# Reshaping a minibinder for a BadM/Rrf2 regulator

The target is a BadM/Rrf2 family transcriptional regulator from Spirochaetota, possibly just one domain of it.

Target sequence: MDRIVAVSDTVNAGIHALALAEANGGSISAREAAERLQVSPSYLAKIMQKLAIKGLLTPTRGLGGGYALTKPAEQISCLEVLTLLEGDLPRRECLFAKAVCRTGTCALRTFCADTEKRLRTALETITVAAVARSF

Its site combines helices and loops from both ends of the chain. Facing it is a 76-residue binder with three helices.

Starting binder: GKEERRRELREFIREAIKAIEEREGEPPSYVFAMWASVMFENLVEFLKREGLLDERIERLLEELEELVERERRRLQ

The predicted pose of the binder on its target:
Amino acid sequence: MDRIVAVSDTVNAGIHALALAEANGGSISAREAAERLQVSPSYLAKIMQKLAIKGLLTPTRGLGGGYALTKPAEQISCLEVLTLLEGDLPRRECLFAKAVCRTGTCALRTFCADTEKRLRTALETITVAAVARSF
Amino acid sequence: GKEERRRELREFIREAIKAIEEREGEPPSYVFAMWASVMFENLVEFLKREGLLDERIERLLEELEELVERERRRLQ
Repeated sequence: MDRIVAVSDTVNAGIHALALAEANGGSISAREAAERLQVSPSYLAKIMQKLAIKGLLTPTRGLGGGYALTKPAEQISCLEVLTLLEGDLPRRECLFAKAVCRTGTCALRTFCADTEKRLRTALETITVAAVARSF
Repeated sequence: GKEERRRELREFIREAIKAIEEREGEPPSYVFAMWASVMFENLVEFLKREGLLDERIERLLEELEELVERERRRLQ
């Protein structure tokens, strides 16, 4: 089933892991982040490793291991995380179930375009720091 | 016409309700709650601007609003 929203579980977990690192003073282990997010540690470790490869996290040395943010959380937008983890926003399908929109005659076309634009603007505006403050 | 557009909008709102209800089995998501809020606000503005509100759509919007607010509360 295609998602009605262009944000995957992976992107959501990545955004929250970065936000937890910020809330935890700039770094957090995959184990602690997975406990807080109630997901498997191996699953989250893969996501955090990908964020490190993409330059948003850097591994830390020491007991327990972990990852540190590479730049201020105020400078990391949710759209940046989405783009790094999954590429651009999916545009191959309507944001909503195809049964609602019909080719060339969709009454919702203007609404769908406006909503996609607002969502992109919101993702660009909302930073990891803002998400961290919601914890 | 407007009645065709209203029918399509009712179908869309029902699908949005289902999508948010399906979230009960998933962990809270800040981005999903943001999306739901943006979608709901824009939907209300669109319906008012286009003159498409009717009693059936208003009842669906009340249900959708409650679910959107529930998603936001899950973040706390």

Nothing here is measured in a laboratory: every structure and outcome is computed. Changes are always in the binder, and each variant is compared with the parent, the best design so far.

## E to R at position 22, L to R at position 43

Q: Binder E22 grazes target M1, and L43, in helix 2, rests against target F111. Do two arginines sacrifice binding strength?

A: Yes, predicted strength falls sharply, with no reliable pose. A charge beside the aromatic F111 is a plausible cause, though neither change is isolated.

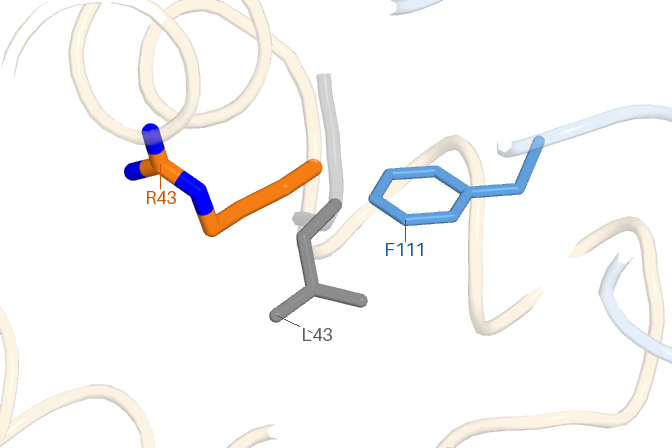
L to R at position 43, overlaid on the parent's pose near target F111, with the old side chain gray, the new orange and target residues blue. The close-ups each come from a single predicted structure, whose polar contacts are dashed; the description keeps to bonds found in a majority of the models.

## N to Y at position 42, F to T at position 46

Q: Binder N42 hydrogen-bonds to target T115 and R118, and both N42 and F46 touch target F111. Could you tell me whether this pair tends to improve or spoil binding?

A: It is predicted to spoil it badly, leaving the binder's placement uncertain. Tyrosine may be too large for asparagine's hydrogen bonds, and threonine too small to cover F111.

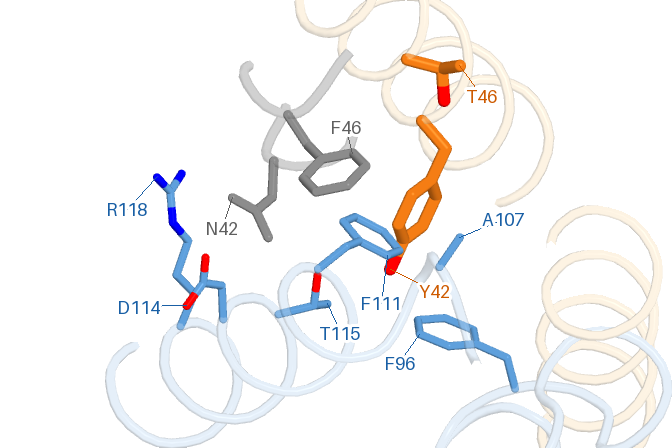
N to Y at position 42 and F to T at position 46, on the parent's pose near target F111, T115 and R118.

## E to D at positions 15 and 45, A to D at position 16, R to K at position 49

Q: Binder E15 and A16 brush target I4, E45 forms a salt bridge with target R118, and R49 grazes target D114. Do these changes weaken or strengthen binding?

A: They greatly weaken predicted binding, and no dependable pose emerges. Perhaps D16 puts charge against a nonpolar surface while the shorter D45 loses its partner.

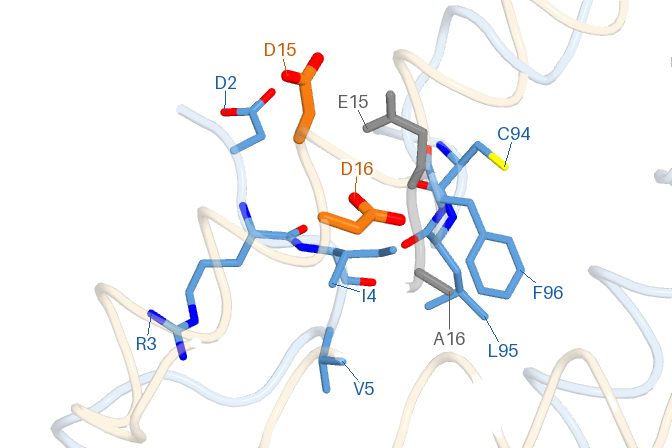
A to D at position 16 and E to D at position 15, on the parent's pose near target I4, L95 and F96.

## E to M at position 8, L to M at position 9

Q: In helix 1, E8 hydrogen-bonds to the backbone of target A107, and L9 touches target L108. Would two methionines be preferred over the parent?

A: No; neither design is predicted to bind better, so the parent stays. Both methionines meet target L108, which binder F12 loses, and M8 also reaches target V100. New packing may offset the missing hydrogen bond.

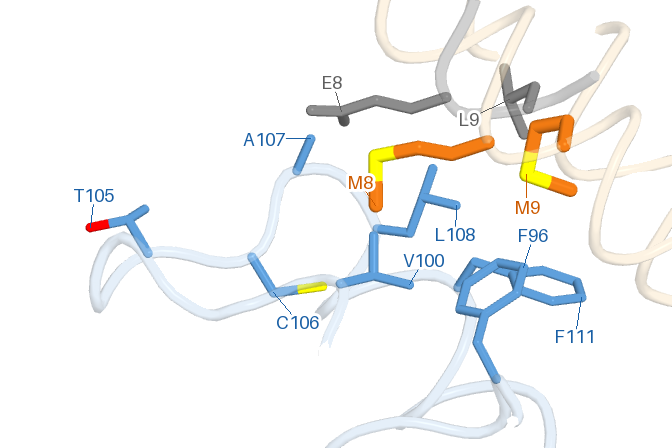
E to M at position 8 and L to M at position 9, near target V100, A107 and L108.

## F to A at position 12, E to P at position 45

Q: Binder F12 sits among target F96, V100, L108 and F111, while E45 pairs with target R118. What outcome do you expect relative to the parent?

A: Binding is likely much impaired, with no trustworthy pose. Alanine probably leaves a hydrophobic gap, and proline may distort helix 2.

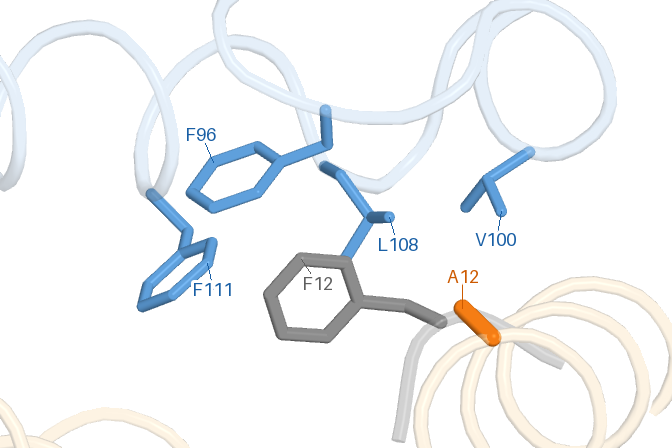
F to A at position 12, on the parent's pose near target F96, V100, L108 and F111.

## F to L at position 12, N to D at position 42, L to W at position 43, F to N at position 46

Q: All four original residues touch target F111. Does replacing them strengthen or weaken the complex?

A: It weakens the modelled complex severely. The pose is unresolved and blame cannot be divided, but the fit around F111 is probably disrupted.

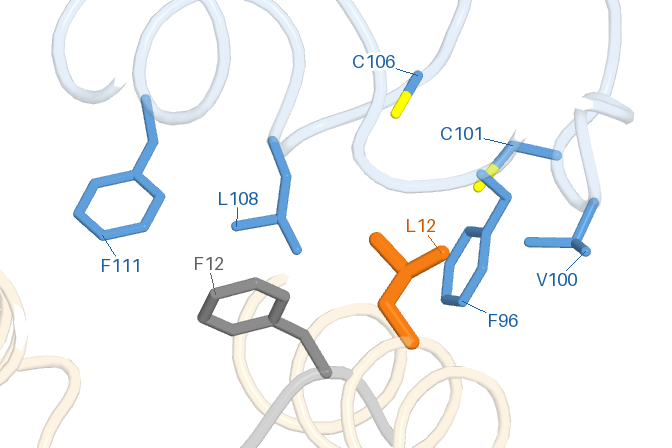
F to L at position 12, near target F96, L108 and F111.

## R to Y at position 23

Q: Binder R23, in helix 1, has no lasting target contact. Does tyrosine sacrifice binding strength?

A: Yes, much of the predicted strength is lost, along with any convincing pose. The contacts do not explain why.

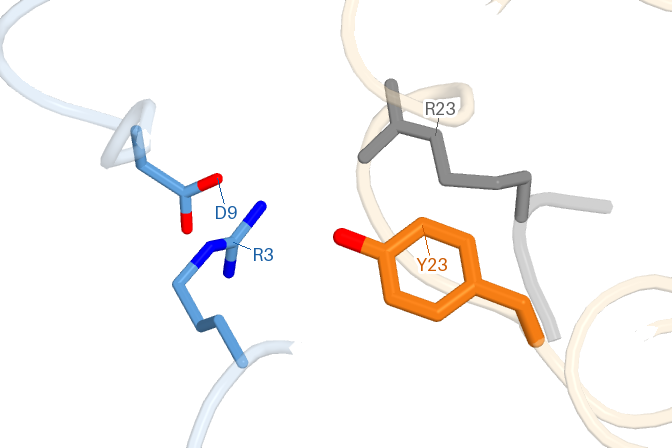
R to Y at position 23, on the parent's pose near target R3 and D9.

## M to Y at position 34, E to D at position 45

Q: In helix 2, M34 lies against target A122, L123 and I126, and E45 bridges to target R118. Would you say these changes improve or spoil binding?

A: They spoil predicted binding. Y34 misses target L123, D45 loses the salt bridge, and binder E8 loses its hydrogen bond. The ring may fit poorly, and aspartate may be too short.

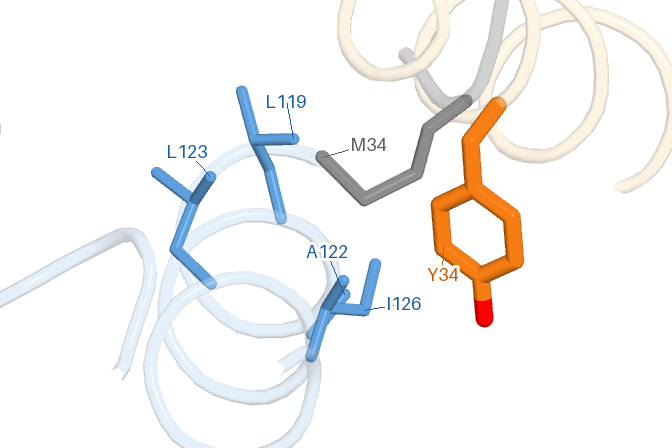
M to Y at position 34, near target A122, L123 and I126.

## L to F at position 43

Q: Binder L43 leans on target F111. Does phenylalanine weaken or strengthen binding?

A: It weakens computed binding and leaves the pose in doubt. Hydrophobicity alone seems insufficient here; shape probably matters too.

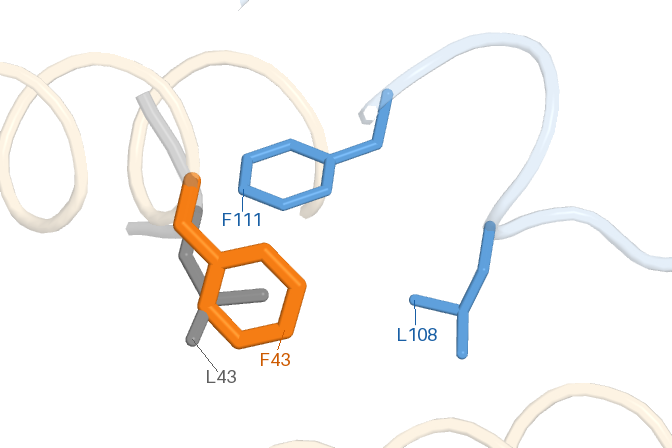
L to F at position 43, near target L108 and F111.

## E to R at position 15, V to L at position 31

Q: Binder E15 skims target I4, and V31, early in helix 2, touches target V7 and I15. Would this variant be preferred over the parent?

A: Yes, it is predicted to bind better and becomes the parent. R15 reaches target V100, L31 adds target V11 and N12, and binder Y30 gains target H16. Leucine may fill spare room, though either change could be responsible.

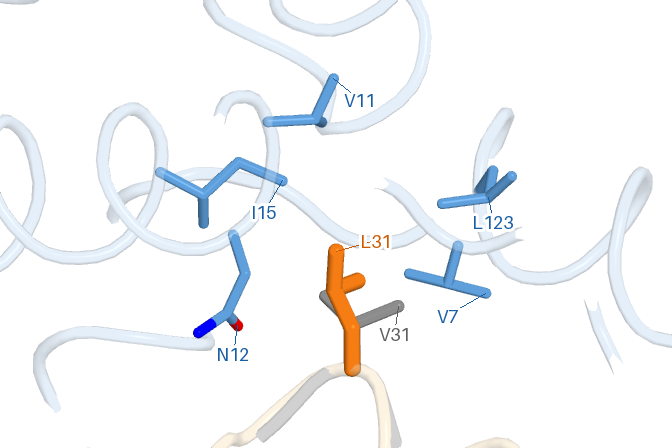
V to L at position 31, near target V7, V11, N12 and I15.

## F to N at position 12, E to D at position 45

Q: Binder F12 now contacts target F96, L108 and F111, and E45 still pairs with target R118. What is the expected outcome against the new parent?

A: Binding is likely far poorer, without a credible pose. A small polar amide presumably suits this oily patch badly, and shortening E45 may add to the cost.

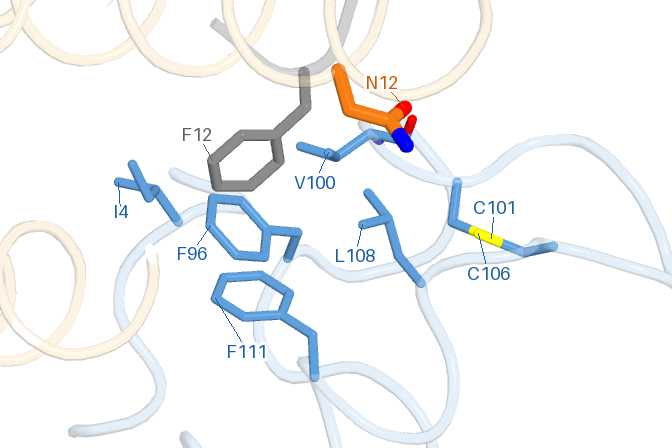
F to N at position 12, near target F96, L108 and F111.

## M to F at position 34

Q: Binder M34 covers target A122, L123 and I126. Does phenylalanine strengthen or weaken the complex?

A: It weakens the predicted complex. Like tyrosine, F34 misses target L123, and binder Y30 also loses target I126. A rigid ring apparently follows this surface less well than a flexible chain.

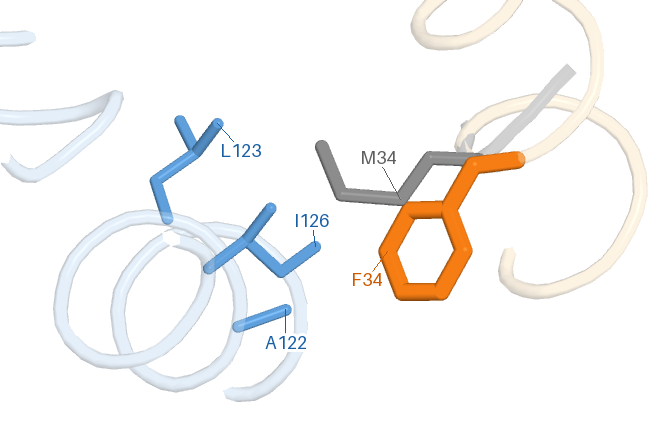
M to F at position 34, near target A122, L123 and I126.

## A to L at position 16

Q: Binder A16, in helix 1, only just reaches target I4. Does leucine sacrifice binding strength?

A: No, predicted strength is about the same, and the parent stays. L16 meets target F96, and binder M39 gains target F111 and T115, so added contacts need not bring an advantage.

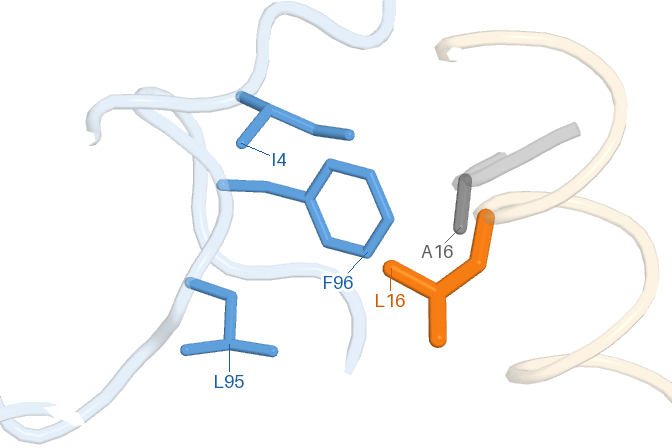
A to L at position 16, near target I4, L95 and F96.

## P to D at position 28, V to A at position 38, L to I at position 75, Q to A at position 76

Q: Binder V38 presses on target R118, loop residue P28 grazes target H16, and L75 and Q76 brush target S134. Could you say whether these changes improve or spoil binding?

A: They are predicted to spoil it greatly. A38 scarcely reaches R118, D28 and I75 make only glancing contacts, and binder R5 loses target A107. Lost valine packing or proline rigidity could contribute.

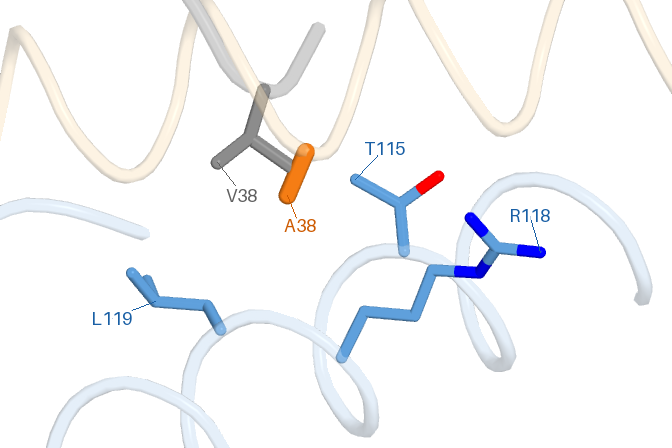
V to A at position 38, near target T115, R118 and L119.

## E to Q at position 8

Q: In this parent, E8 touches and hydrogen-bonds to target T103. Does glutamine weaken or strengthen binding?

A: It strengthens predicted binding and is carried forward. Q8 lies against target C101 and hydrogen-bonds to the backbone of target T105 and A107. An amide can both donate and accept hydrogen bonds, which probably suits this loop.

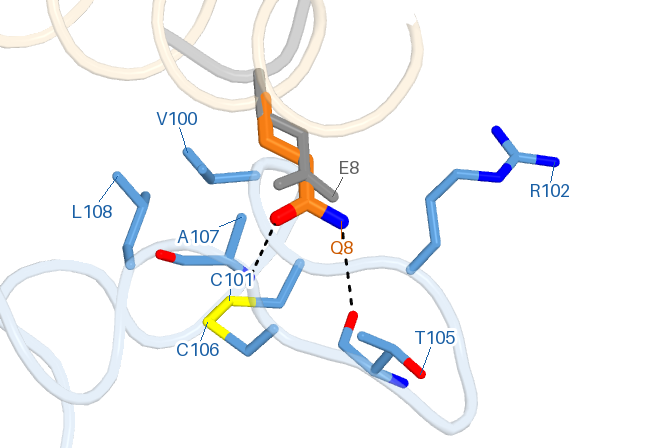
E to Q at position 8, near target C101, T105 and A107.

## L to I at position 43

Q: Binder L43 still touches target F111. Would isoleucine be preferred?

A: No, the parent is predicted to bind better. I43 keeps F111, while target D114 loses a hydrogen bond with binder N42 and gains a salt bridge with binder R49. As arginine and phenylalanine also suggest, leucine's shape may fit best.

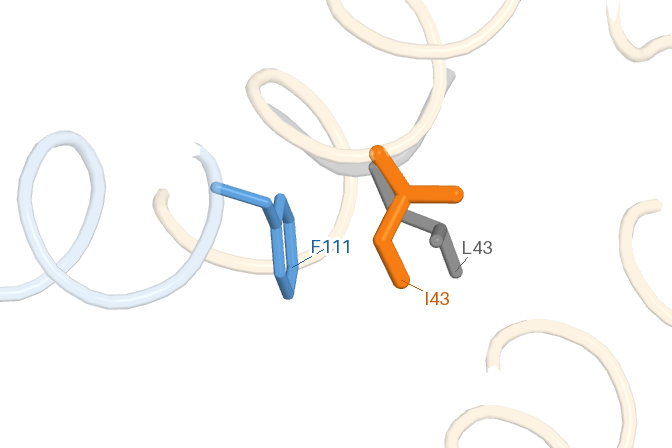
L to I at position 43, near target F111.

## F to Q at position 46

Q: Binder F46, in helix 2, lies against target F111. What should we expect from glutamine?

A: Binding is likely impaired. Q46 still touches F111, but binder N42 loses its hydrogen bond to target D114. An amide is probably a poorer partner for the ring.

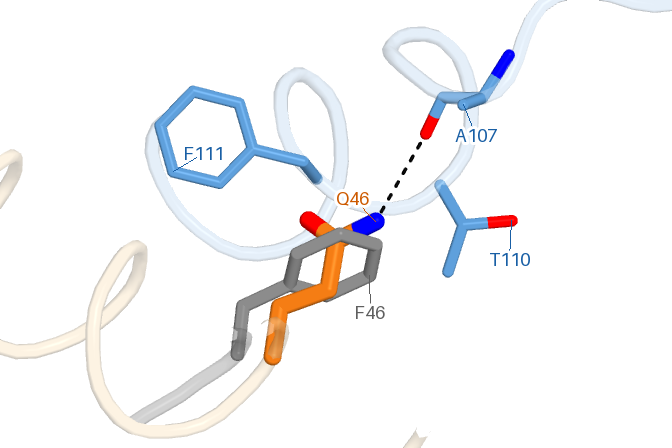
F to Q at position 46, near target A107, T110 and F111.

## E to A at position 11, E to R at positions 26 and 65, M to L at position 34

Q: Binder E11 touches target V100, and M34 meets target L119, A122, L123 and I126. Binder E26, in a loop, and E65, in helix 3, lack stable contacts. Do these changes strengthen or weaken the complex?

A: They strengthen the modelled complex, and all four are kept. A11 and L34 retain their partners, R26 forms a salt bridge with target D9, and R65 stays free. The charge shift or leucine's fit may help, but neither is isolated.

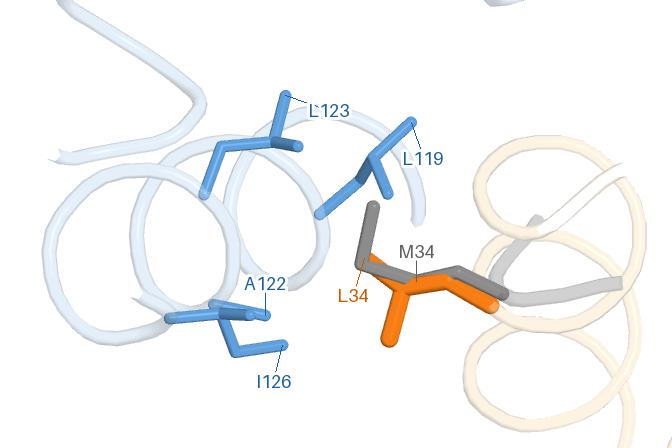
M to L at position 34, near target L119, A122, L123 and I126.

## F to Y at positions 12 and 32

Q: Binder F12 contacts target F96, L108 and F111, and F32 touches target I4. Do two tyrosines sacrifice binding strength?

A: No, predicted strength improves, and both are kept. Y12 adds target I4, L95 and C112, and Y32 shifts to target M1 and V5, although binder R26 loses its salt bridge. Tyrosine may preserve ring packing while reaching farther, at either position or both.

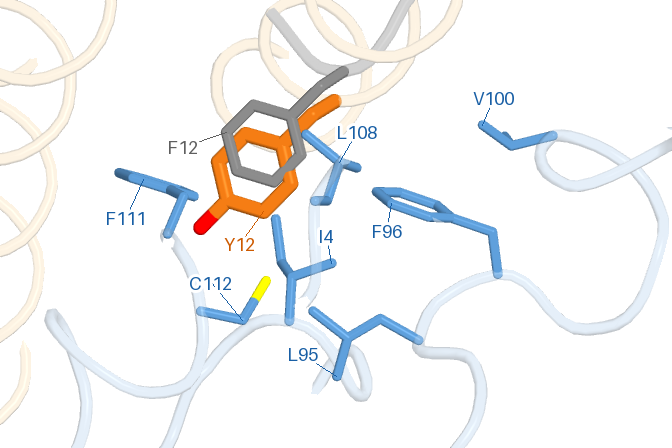
F to Y at position 12, near target I4, L95, F96, F111 and C112.

## What this target wants

The variant with both tyrosines is the best overall, predicted to bind far better than the start.

Final binder: GKEERRRQLRAYIRRAIKAIEEREGRPPSYLYALWASVMFENLVEFLKREGLLDERIERLLEELRELVERERRRLQ

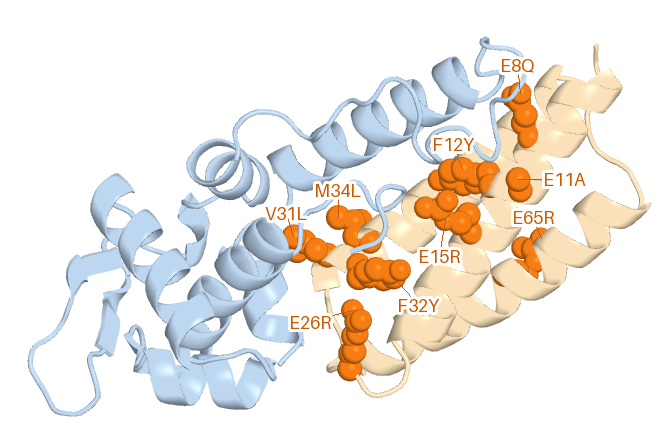
The whole final complex, target pale blue and binder pale orange, with side chains that differ from the start as orange spheres.

On binder helix 1, the predictions favor glutamine at 8 for the target's loop backbone and an aromatic ring at 12 for the patch around target F96, L108 and F111. On helix 2, they favor leucine at 43 and phenylalanine at 46 against target F111, and a nonaromatic hydrophobic chain at 34 against target L123 and I126.

Grouped changes lend more tentative support to binder R15, L31 and Y32, and to keeping V38, N42 and E45 around target R118. Binder Y30 and W35 also pack against the target but are never varied.

The predictions disfavor small side chains at 12, rings at 34, the replacements tried at 43 and polar residues at 46. Aspartate at 45 appears only in poorer variants, always with other changes, and tyrosine at 23 is costly for reasons the contacts leave open.